Engineer: The target is a rhodanese domain-containing protein from Selenomonas.

Target sequence: MNLLRIPILLLLILLNFNATSAEQSQQKEQVEYSFITLKEYLNAPDAVQVIDVRSEQSRERNKKEVAGEIWINPYKKKPLDDFIAQQDKSKAYMIFCSCPDDGYSIRAAQILFQNGFTNVKVLKDAAKHIEKGRLPMVDMKGEKA

Starting minibinder: MIEKIIKVIEKLKKFEQALEEYSIAYAANEKNKDDDYYSILVEIYKNPLERQYKEFIEALKEL

This is the structural model for those sequences.
């Protein structure tokens, strides 16, 4: 079924693509997240609930946040579990991190899709946009823990 | 050249940040070894740390 994708891009050719069978074996993957570009976000920023999955350390270095964001600390599992338990799973979300290659944003999006969220997008190249000052942000409100 | 020195400084900063994040992920996993959420978190930061180290070393070699 998926045997033809590979050469061209595909290699289930004869059951051997890279690791050939891997695709069918599974990845669980599945992956059902998609990317959103900064330009697309800026065209309608109120159309999504922004989820910030930057580490506390990254937020402290930057000292800024997106207005109205929900922050999920990636180094503790409970905040993500609480978000999954409490939030409307049909709402539109955009996840961003300052991590390399959007890595944890992608992982968080995968976890949300595995838990029934249906409209989750990852801001592509968010670390670069933050570094270049292109993502609109406001000063963090200082609150003690 | 100044451009090459600026590049080295930028790569050093990225390497230092990657090392900090990896170290925190590693510590979280050490406290939660029976939960693959944390081991996957470590893997997310491990390869980028190695890449940032290599890029820093390559920038040094260009001086």
């Amino acid at each position: 079924m998926n045997l033809l994708r590979i050469p061209i891009l595909l290699l289930l050719i004869l059951l051997n693509f890279n690791a050939t069978s891997a695709e069918q074996s599974q990845q669980k993957e599945q992956v059902e997240y998609s990317f959103i570009t900064l330009k697309e976000y800026l065209n309608a920023p109120d159309a999504v609930q922004v989820i910030d999955v930057r580490s506390e350390q990254s937020r402290e270095r930057n000292k800024k946040e997106v207005a109205g964001e929900i922050w999920i600390n990636p180094y503790k599992k409970k905040p993500l579990d609480d978000f999954i338990a409490q939030q409307d799973k049909s709402k539109a979300y955009m996840i961003f991190c300052s991590c390399p290659d959007d890595g944890y944003s992608i992982r968080a999006a995968q976890i949300l899709f595995q838990n029934g969220f249906t409209n989750v997008k990852v801001l592509k190249d968010a670390a670069k946009h933050i570094e270049k000052g292109r993502l609109p942000m406001v000063d963090m409100k200082g609150e003690k823990a | 050249m100044i451009e090459k020195i600026i590049k080295v400084i930028e790569k050093l900063k990225k390497f230092e940040q990657a090392l900090e994040e990896y170290s925190i992920a590693y510590a979280a996993n050490e406290k939660n070894k029976d939960d693959d959420y944390y081991s996957i978190l470590v893997e997310i930061y491990k390869n980028p740390l190695e890449r940032q180290y290599k890029e820093f070393i390559e920038a040094l070699k260009e001086l």

Analyst: All structures and changes in binding here are computed, not measured.

Engineer: Round 1 edits the binder with D35E and I40L. Affinity-enhancing, affinity-reducing or affinity-neutral?

Analyst: Affinity-reducing, as predicted. The binder's loop residue D35 forms a salt bridge with target K77, and I40 in helix 2 rests against target R107. Both replacements only graze those partners, suggesting that length and branching matter even when charge or greasiness is preserved.

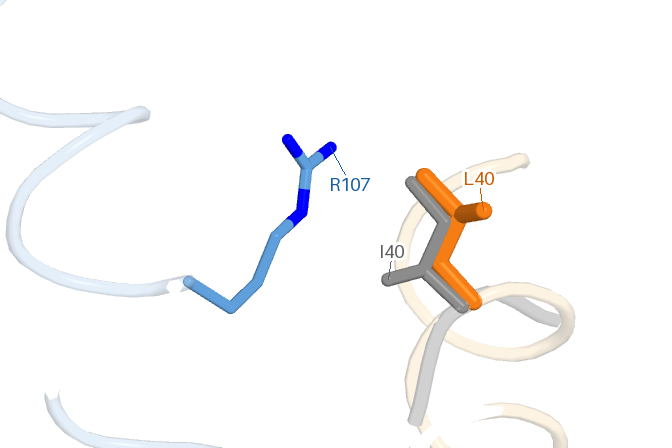
I40L beside target R107, with the old side chain in gray, the new one in orange and target residues in blue. In every panel, a dashed line is a polar contact in that particular model; the discussion ignores those that don't recur across predictions.

Engineer: True or false: compared with the working design, Y38F with I44Y changes binding very little.

Analyst: False; predicted binding deteriorates sharply. In helix 2, Y38 hydrogen-bonds to the target's K77 backbone, and I44 nestles against target G103, Y104 and R107. The variant has no reliable pose, so I can only infer that losing a hydroxyl or crowding that patch hurts.

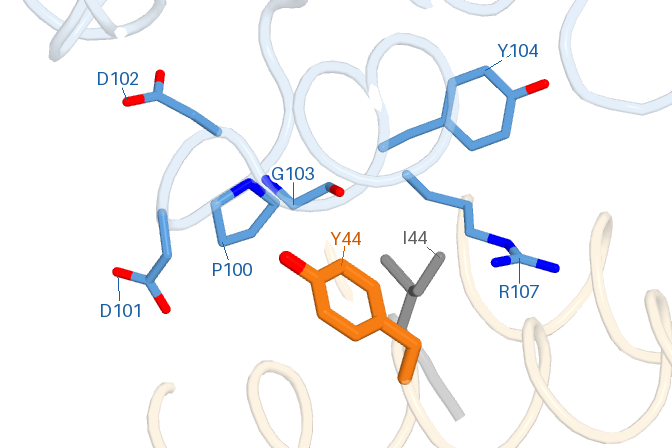
I44Y overlaid near target G103, Y104 and R107.

Engineer: Are Q17E and Y37Q likely to strengthen binding?

Analyst: No, they probably weaken it. Position 17 in helix 1 touches target R61 either way. Y37 in helix 2 hydrogen-bonds to the target's P74 backbone and Y104, and packs against K77, Y104 and I111. Glutamine keeps only the Y104 contacts, so the ring's reach may be missed.

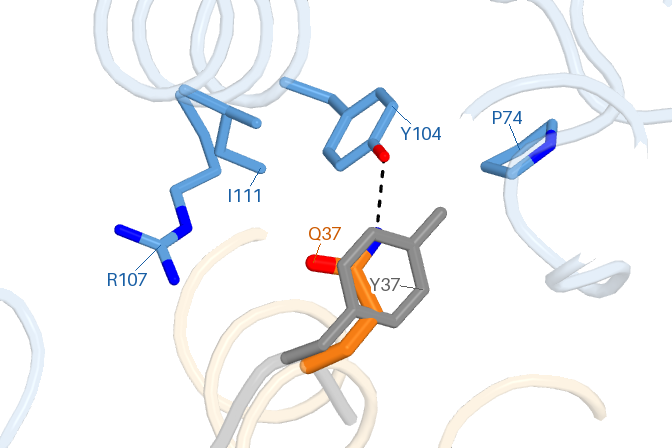
Y37Q with target P74, Y104, R107 and I111.

Engineer: Do Y38Q and L41E reduce binding?

Analyst: Yes, greatly, in the prediction, and no dependable pose emerges. L41 in helix 2 lies against target Y75 and Y104. Burying a charge between those rings is plausibly costly, but the binder also loses Y38's ring beside target K77.

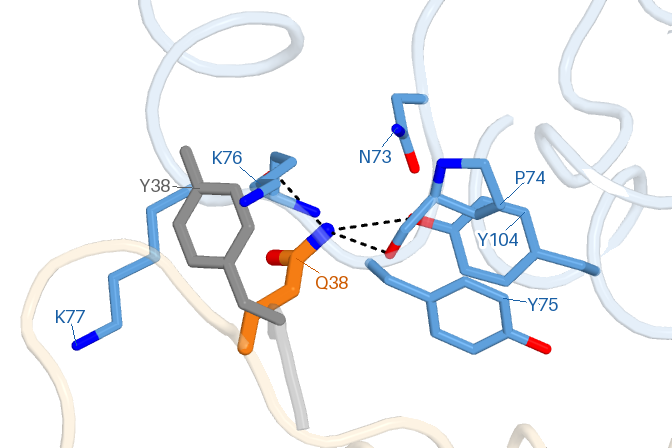
Y38Q near target Y75, K76 and K77.

Engineer: How would you categorise D35E with L41F?

Analyst: Strongly affinity-reducing, by prediction, with no trustworthy pose. Phenylalanine keeps position 41 hydrophobic but may be too bulky for the space by target Y75 and Y104. D35E also appeared in the weaker round 1 variant, so it may contribute.

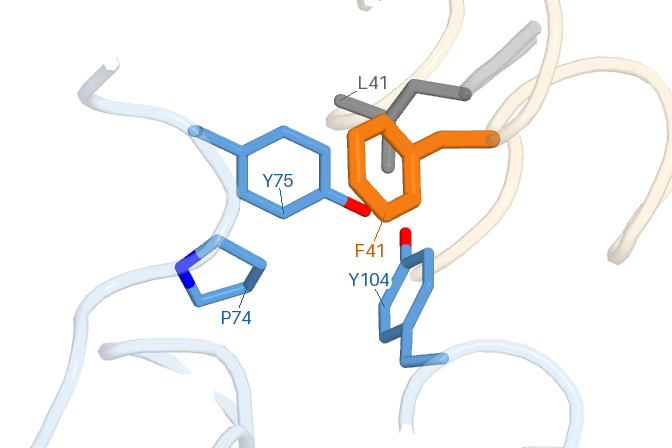
L41F with target P74, Y75 and Y104.

Engineer: True or false: I40E with I44Q makes little difference.

Analyst: False; modelled binding deteriorates. E40 gains a salt bridge with target R107, and Q44 hydrogen-bonds to the target's G103 backbone. However, position 44 stops packing against Y104 and R107. The polar gains apparently fail to repay the lost nonpolar contact.

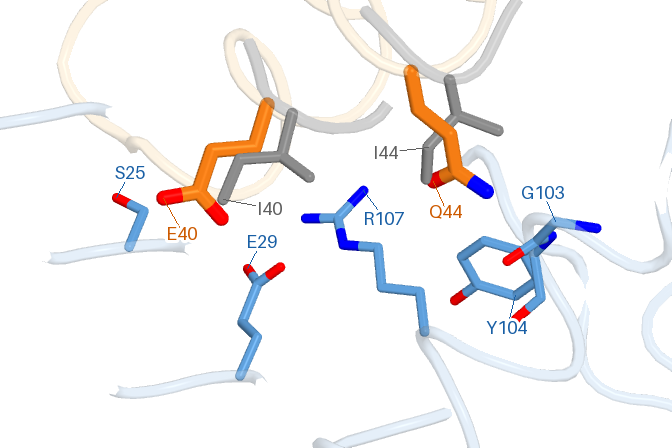
I44Q and I40E with target G103, Y104 and R107.

Engineer: Are P48S and Q52R likely to strengthen binding?

Analyst: Yes, likely. Both sit in helix 2. Serine keeps proline's contact with target P100, and R52 reaches P100 too, where glutamine had no stable partner. Removing proline may also relax the helix, though the two effects can't be separated. Both edits enter the working design.

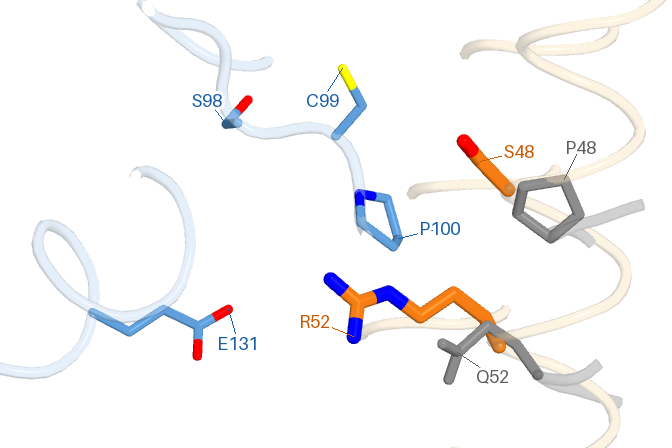
P48S and Q52R near target C99 and P100.

Engineer: Do K14H and Q17N reduce binding?

Analyst: No, they are predicted to increase it, and both carry forward. In helix 1, K14's salt bridge with target E131 gives way to a faint histidine contact, while N17 still touches target R61. Binder E10 also ends up near the like-charged E131. These contacts don't explain the gain.

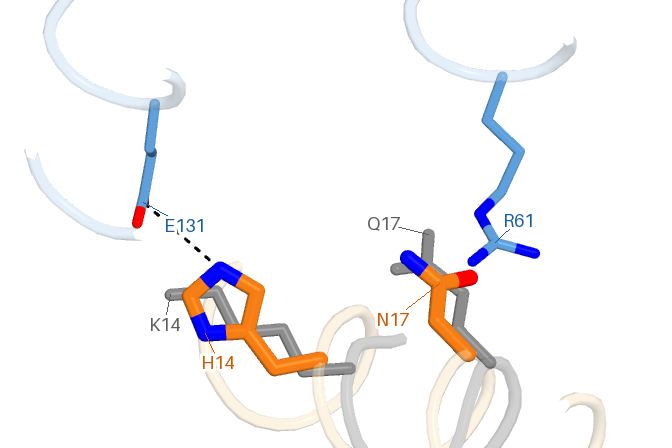
Q17N and K14H with target R61 and E131.

Engineer: Which category fits Y38K with L41G?

Analyst: Strongly affinity-reducing, as modelled. K38 shifts to target Y75, giving up the hydrogen bond to the K77 backbone, and binder D35 loses its K77 salt bridge. Leucine 41 was covering target P74, Y75 and Y104, whereas glycine scarcely reaches Y104. It probably leaves a hollow and loosens the helix.

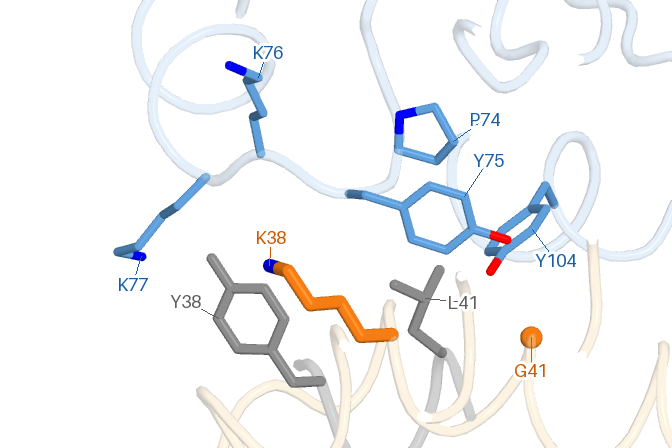
Y38K and L41G with target P74, Y75, K77 and Y104.

Engineer: True or false: N17Q with I44V leaves binding much the same.

Analyst: False; computed binding deteriorates. Q17 still touches target R61, and V44 keeps isoleucine's partners, though binder E21 loses its hydrogen bonds to target Y75. Valine may fill the patch less well, or restoring glutamine may undo part of round 8's gain.

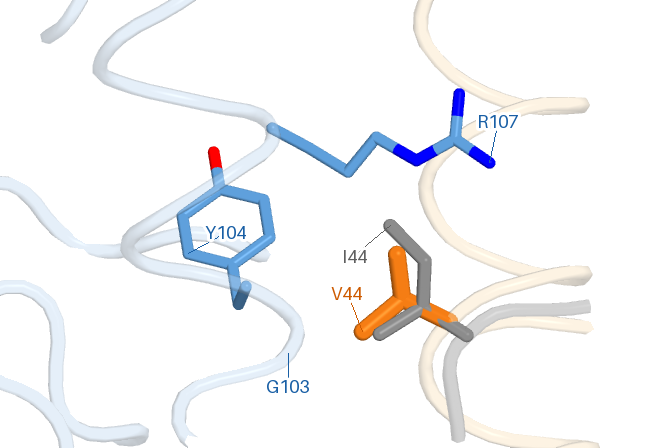
I44V with target G103, Y104 and R107.

Engineer: Is E20Q with A25M likely to strengthen binding?

Analyst: No, it probably weakens it. In helix 1, E20 touches target Q57 and forms a salt bridge with R61; glutamine keeps just a hydrogen bond to R61. M25 meets target Y75 as alanine did, but E21's hydrogen bonds to Y75 disappear. Lost charge or added bulk could be responsible.

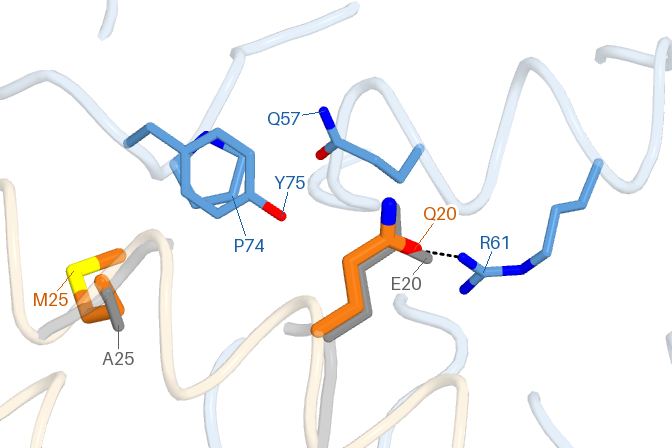
E20Q and A25M with target Q57, R61 and Y75.

Engineer: Do Y37M and I40Y reduce binding?

Analyst: Yes, predicted binding falls steeply. Methionine keeps only packing against target Y104, without Y37's hydrogen bonds. Y40 stays against target R107 and adds a hydrogen bond to the G103 backbone, which seems too little to compensate.

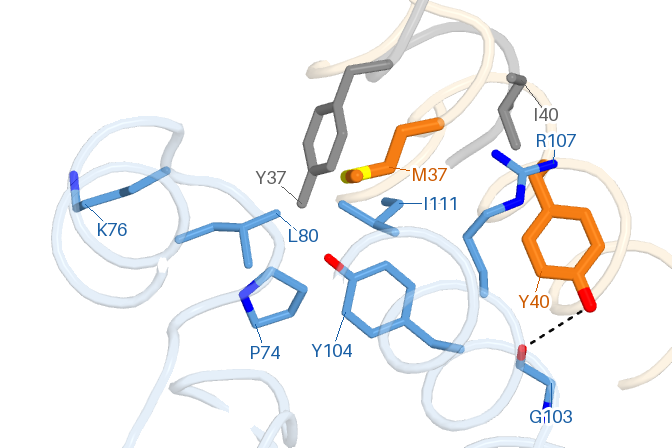
Y37M and I40Y with target P74, G103, Y104 and R107.

Engineer: Where do Y37L and I44T fall: enhancing, reducing or neutral?

Analyst: Strongly affinity-reducing in the prediction, and the pose is uncertain. Leucine can't make Y37's side-chain hydrogen bonds, while threonine puts a smaller, more polar group by target Y104. Either could matter.

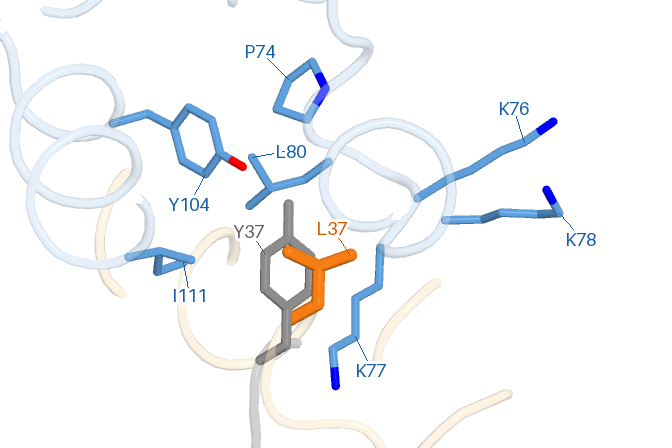
Y37L overlaid near target P74, K77, Y104 and I111.

Engineer: True or false: E10K with E21R hardly changes binding.

Analyst: False; binding is expected to deteriorate. In helix 1, K10 turns repulsion from target E131 into a salt bridge, although it nears target K132. Meanwhile, R21 forfeits glutamate's hydrogen bonds to target S55 and Y75, and faces R61 with a like charge instead of a salt bridge. That reversal looks the likelier cost.

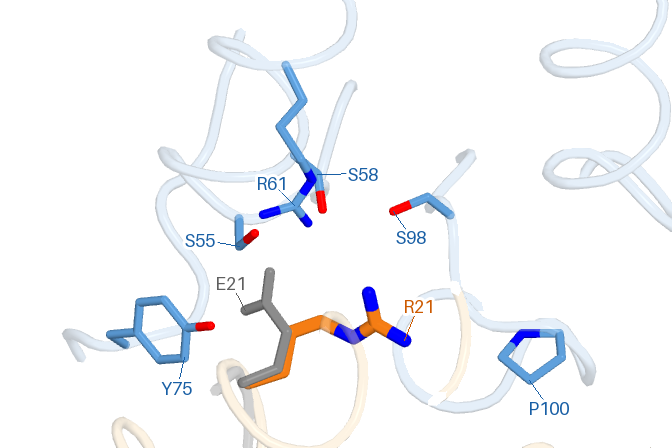
E21R with target S55, R61 and Y75.

Engineer: Are H14Y and I40L likely to strengthen binding?

Analyst: No, probably neutral, so the working design stays. Y14 lies more fully against target E131, and binder R52 gains a salt bridge to it, but L40 again only brushes target R107. These changes may cancel, or each may matter little.

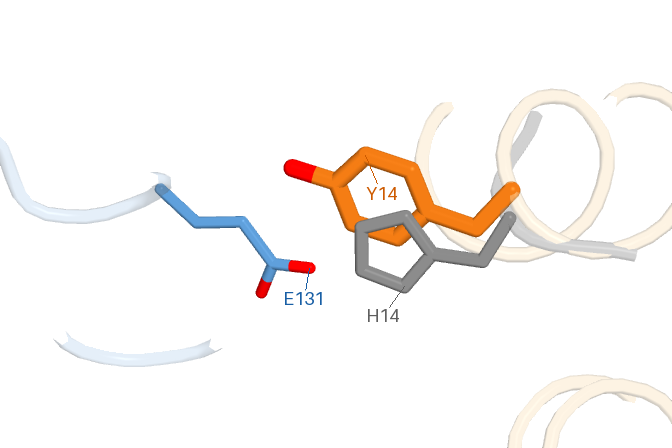
H14Y beside target E131.

Engineer: Do A25H and R52K reduce binding?

Analyst: Yes, heavily, according to the prediction, which gives no convincing pose. Histidine may crowd target Y75 where alanine fits, and lysine may not reproduce arginine's packing on target P100. Neither explanation is tested alone.

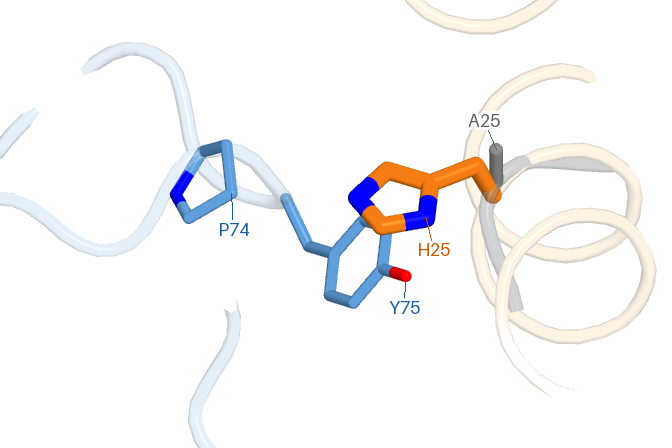
A25H overlaid near target P74 and Y75.

Engineer: What category do D35L and Y37K get?

Analyst: Strongly affinity-reducing, as computed. L35 loses the salt bridge to target K77 and finds no lasting partner. K37 hydrogen-bonds to the target backbone at P74 and K76 but abandons Y104 and I111. Backbone bonding alone seems a poor substitute for tyrosine's broad contact.

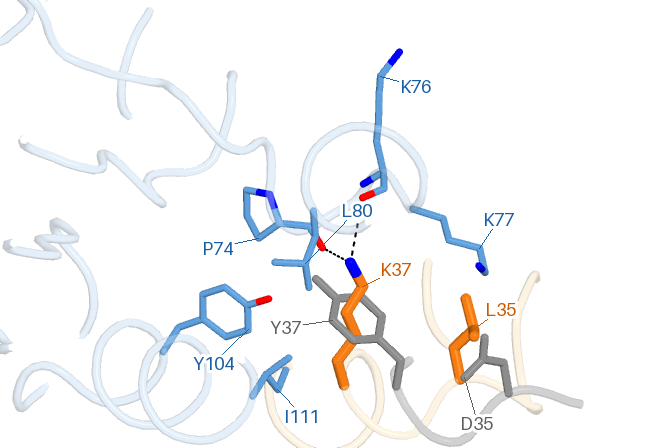
Y37K and D35L with target P74, K76, K77 and Y104.

Engineer: True or false: A25L with D35N changes binding very little.

Analyst: False; predicted binding deteriorates greatly. Uncharged N35 hardly reaches target K77. L25 still meets target Y75, but binder E21 and L41 lose their hold on that residue, suggesting that the larger side chain displaces its neighbours.

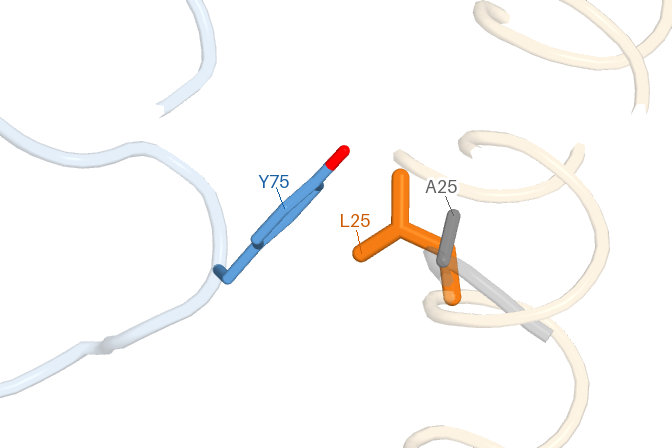
A25L beside target Y75.

Engineer: Are I24E and A28V likely to strengthen binding?

Analyst: Yes, likely, and both are kept. In helix 1, V28 packs against target Y75, which alanine only skimmed. E24 retains isoleucine's contact with Y75 but leaves target Q57. Valine's added nonpolar surface may help, though it isn't tested alone. Binder A25's packing on Y75 and E21's hydrogen bonds to it vanish, so losing those bonds need not mean weaker predicted binding.

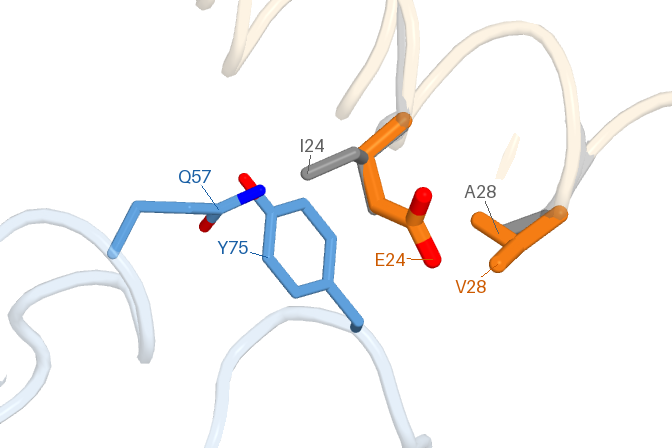
I24E and A28V with target Q57 and Y75.

Engineer: Which design is best overall?

Analyst: The one carrying K14H, Q17N, I24E, A28V, P48S and Q52R. It is predicted to bind far better than the start, with a confidently modelled interface.

Its sequence: MIEKIIKVIEKLKHFENALEEYSEAYAVNEKNKDDDYYSILVEIYKNSLERRYKEFIEALKEL

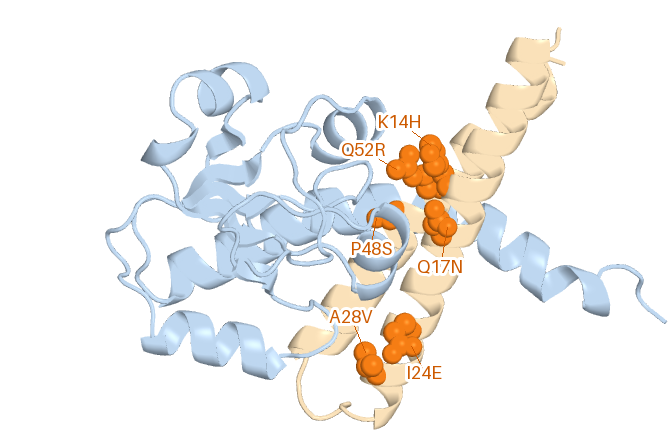
The whole final complex, with the target pale blue, the binder pale orange and side chains that differ from the start as orange spheres.

Engineer: What does this target want from a binder?

Analyst: The predictions favor close packing around target Y75 and Y104. On binder helix 2, that means tyrosines at 37 and 38, combining ring contact with hydrogen bonds to the target backbone, and medium-sized hydrophobic residues, L41 and I44. Y45 and helix 1's E24 and V28 also cover Y75.

Around that core, they favor acidic binder residues facing basic ones: E20 and E21 at target R61, and the short D35 at target K77. Binder R51 pairs with target D101, while S48 and R52 lie against target P100. H14 hydrogen-bonds to target E131 in the final model, and N17 touches R61.

Edits came in pairs, so individual blame is uncertain. Still, the predictions argue against replacing either tyrosine at 37 or 38, changing size or polarity at 41 or 44, enlarging A25, altering D35, or placing a positive charge opposite R61. They also discourage trading established packing for a new salt bridge or hydrogen bond.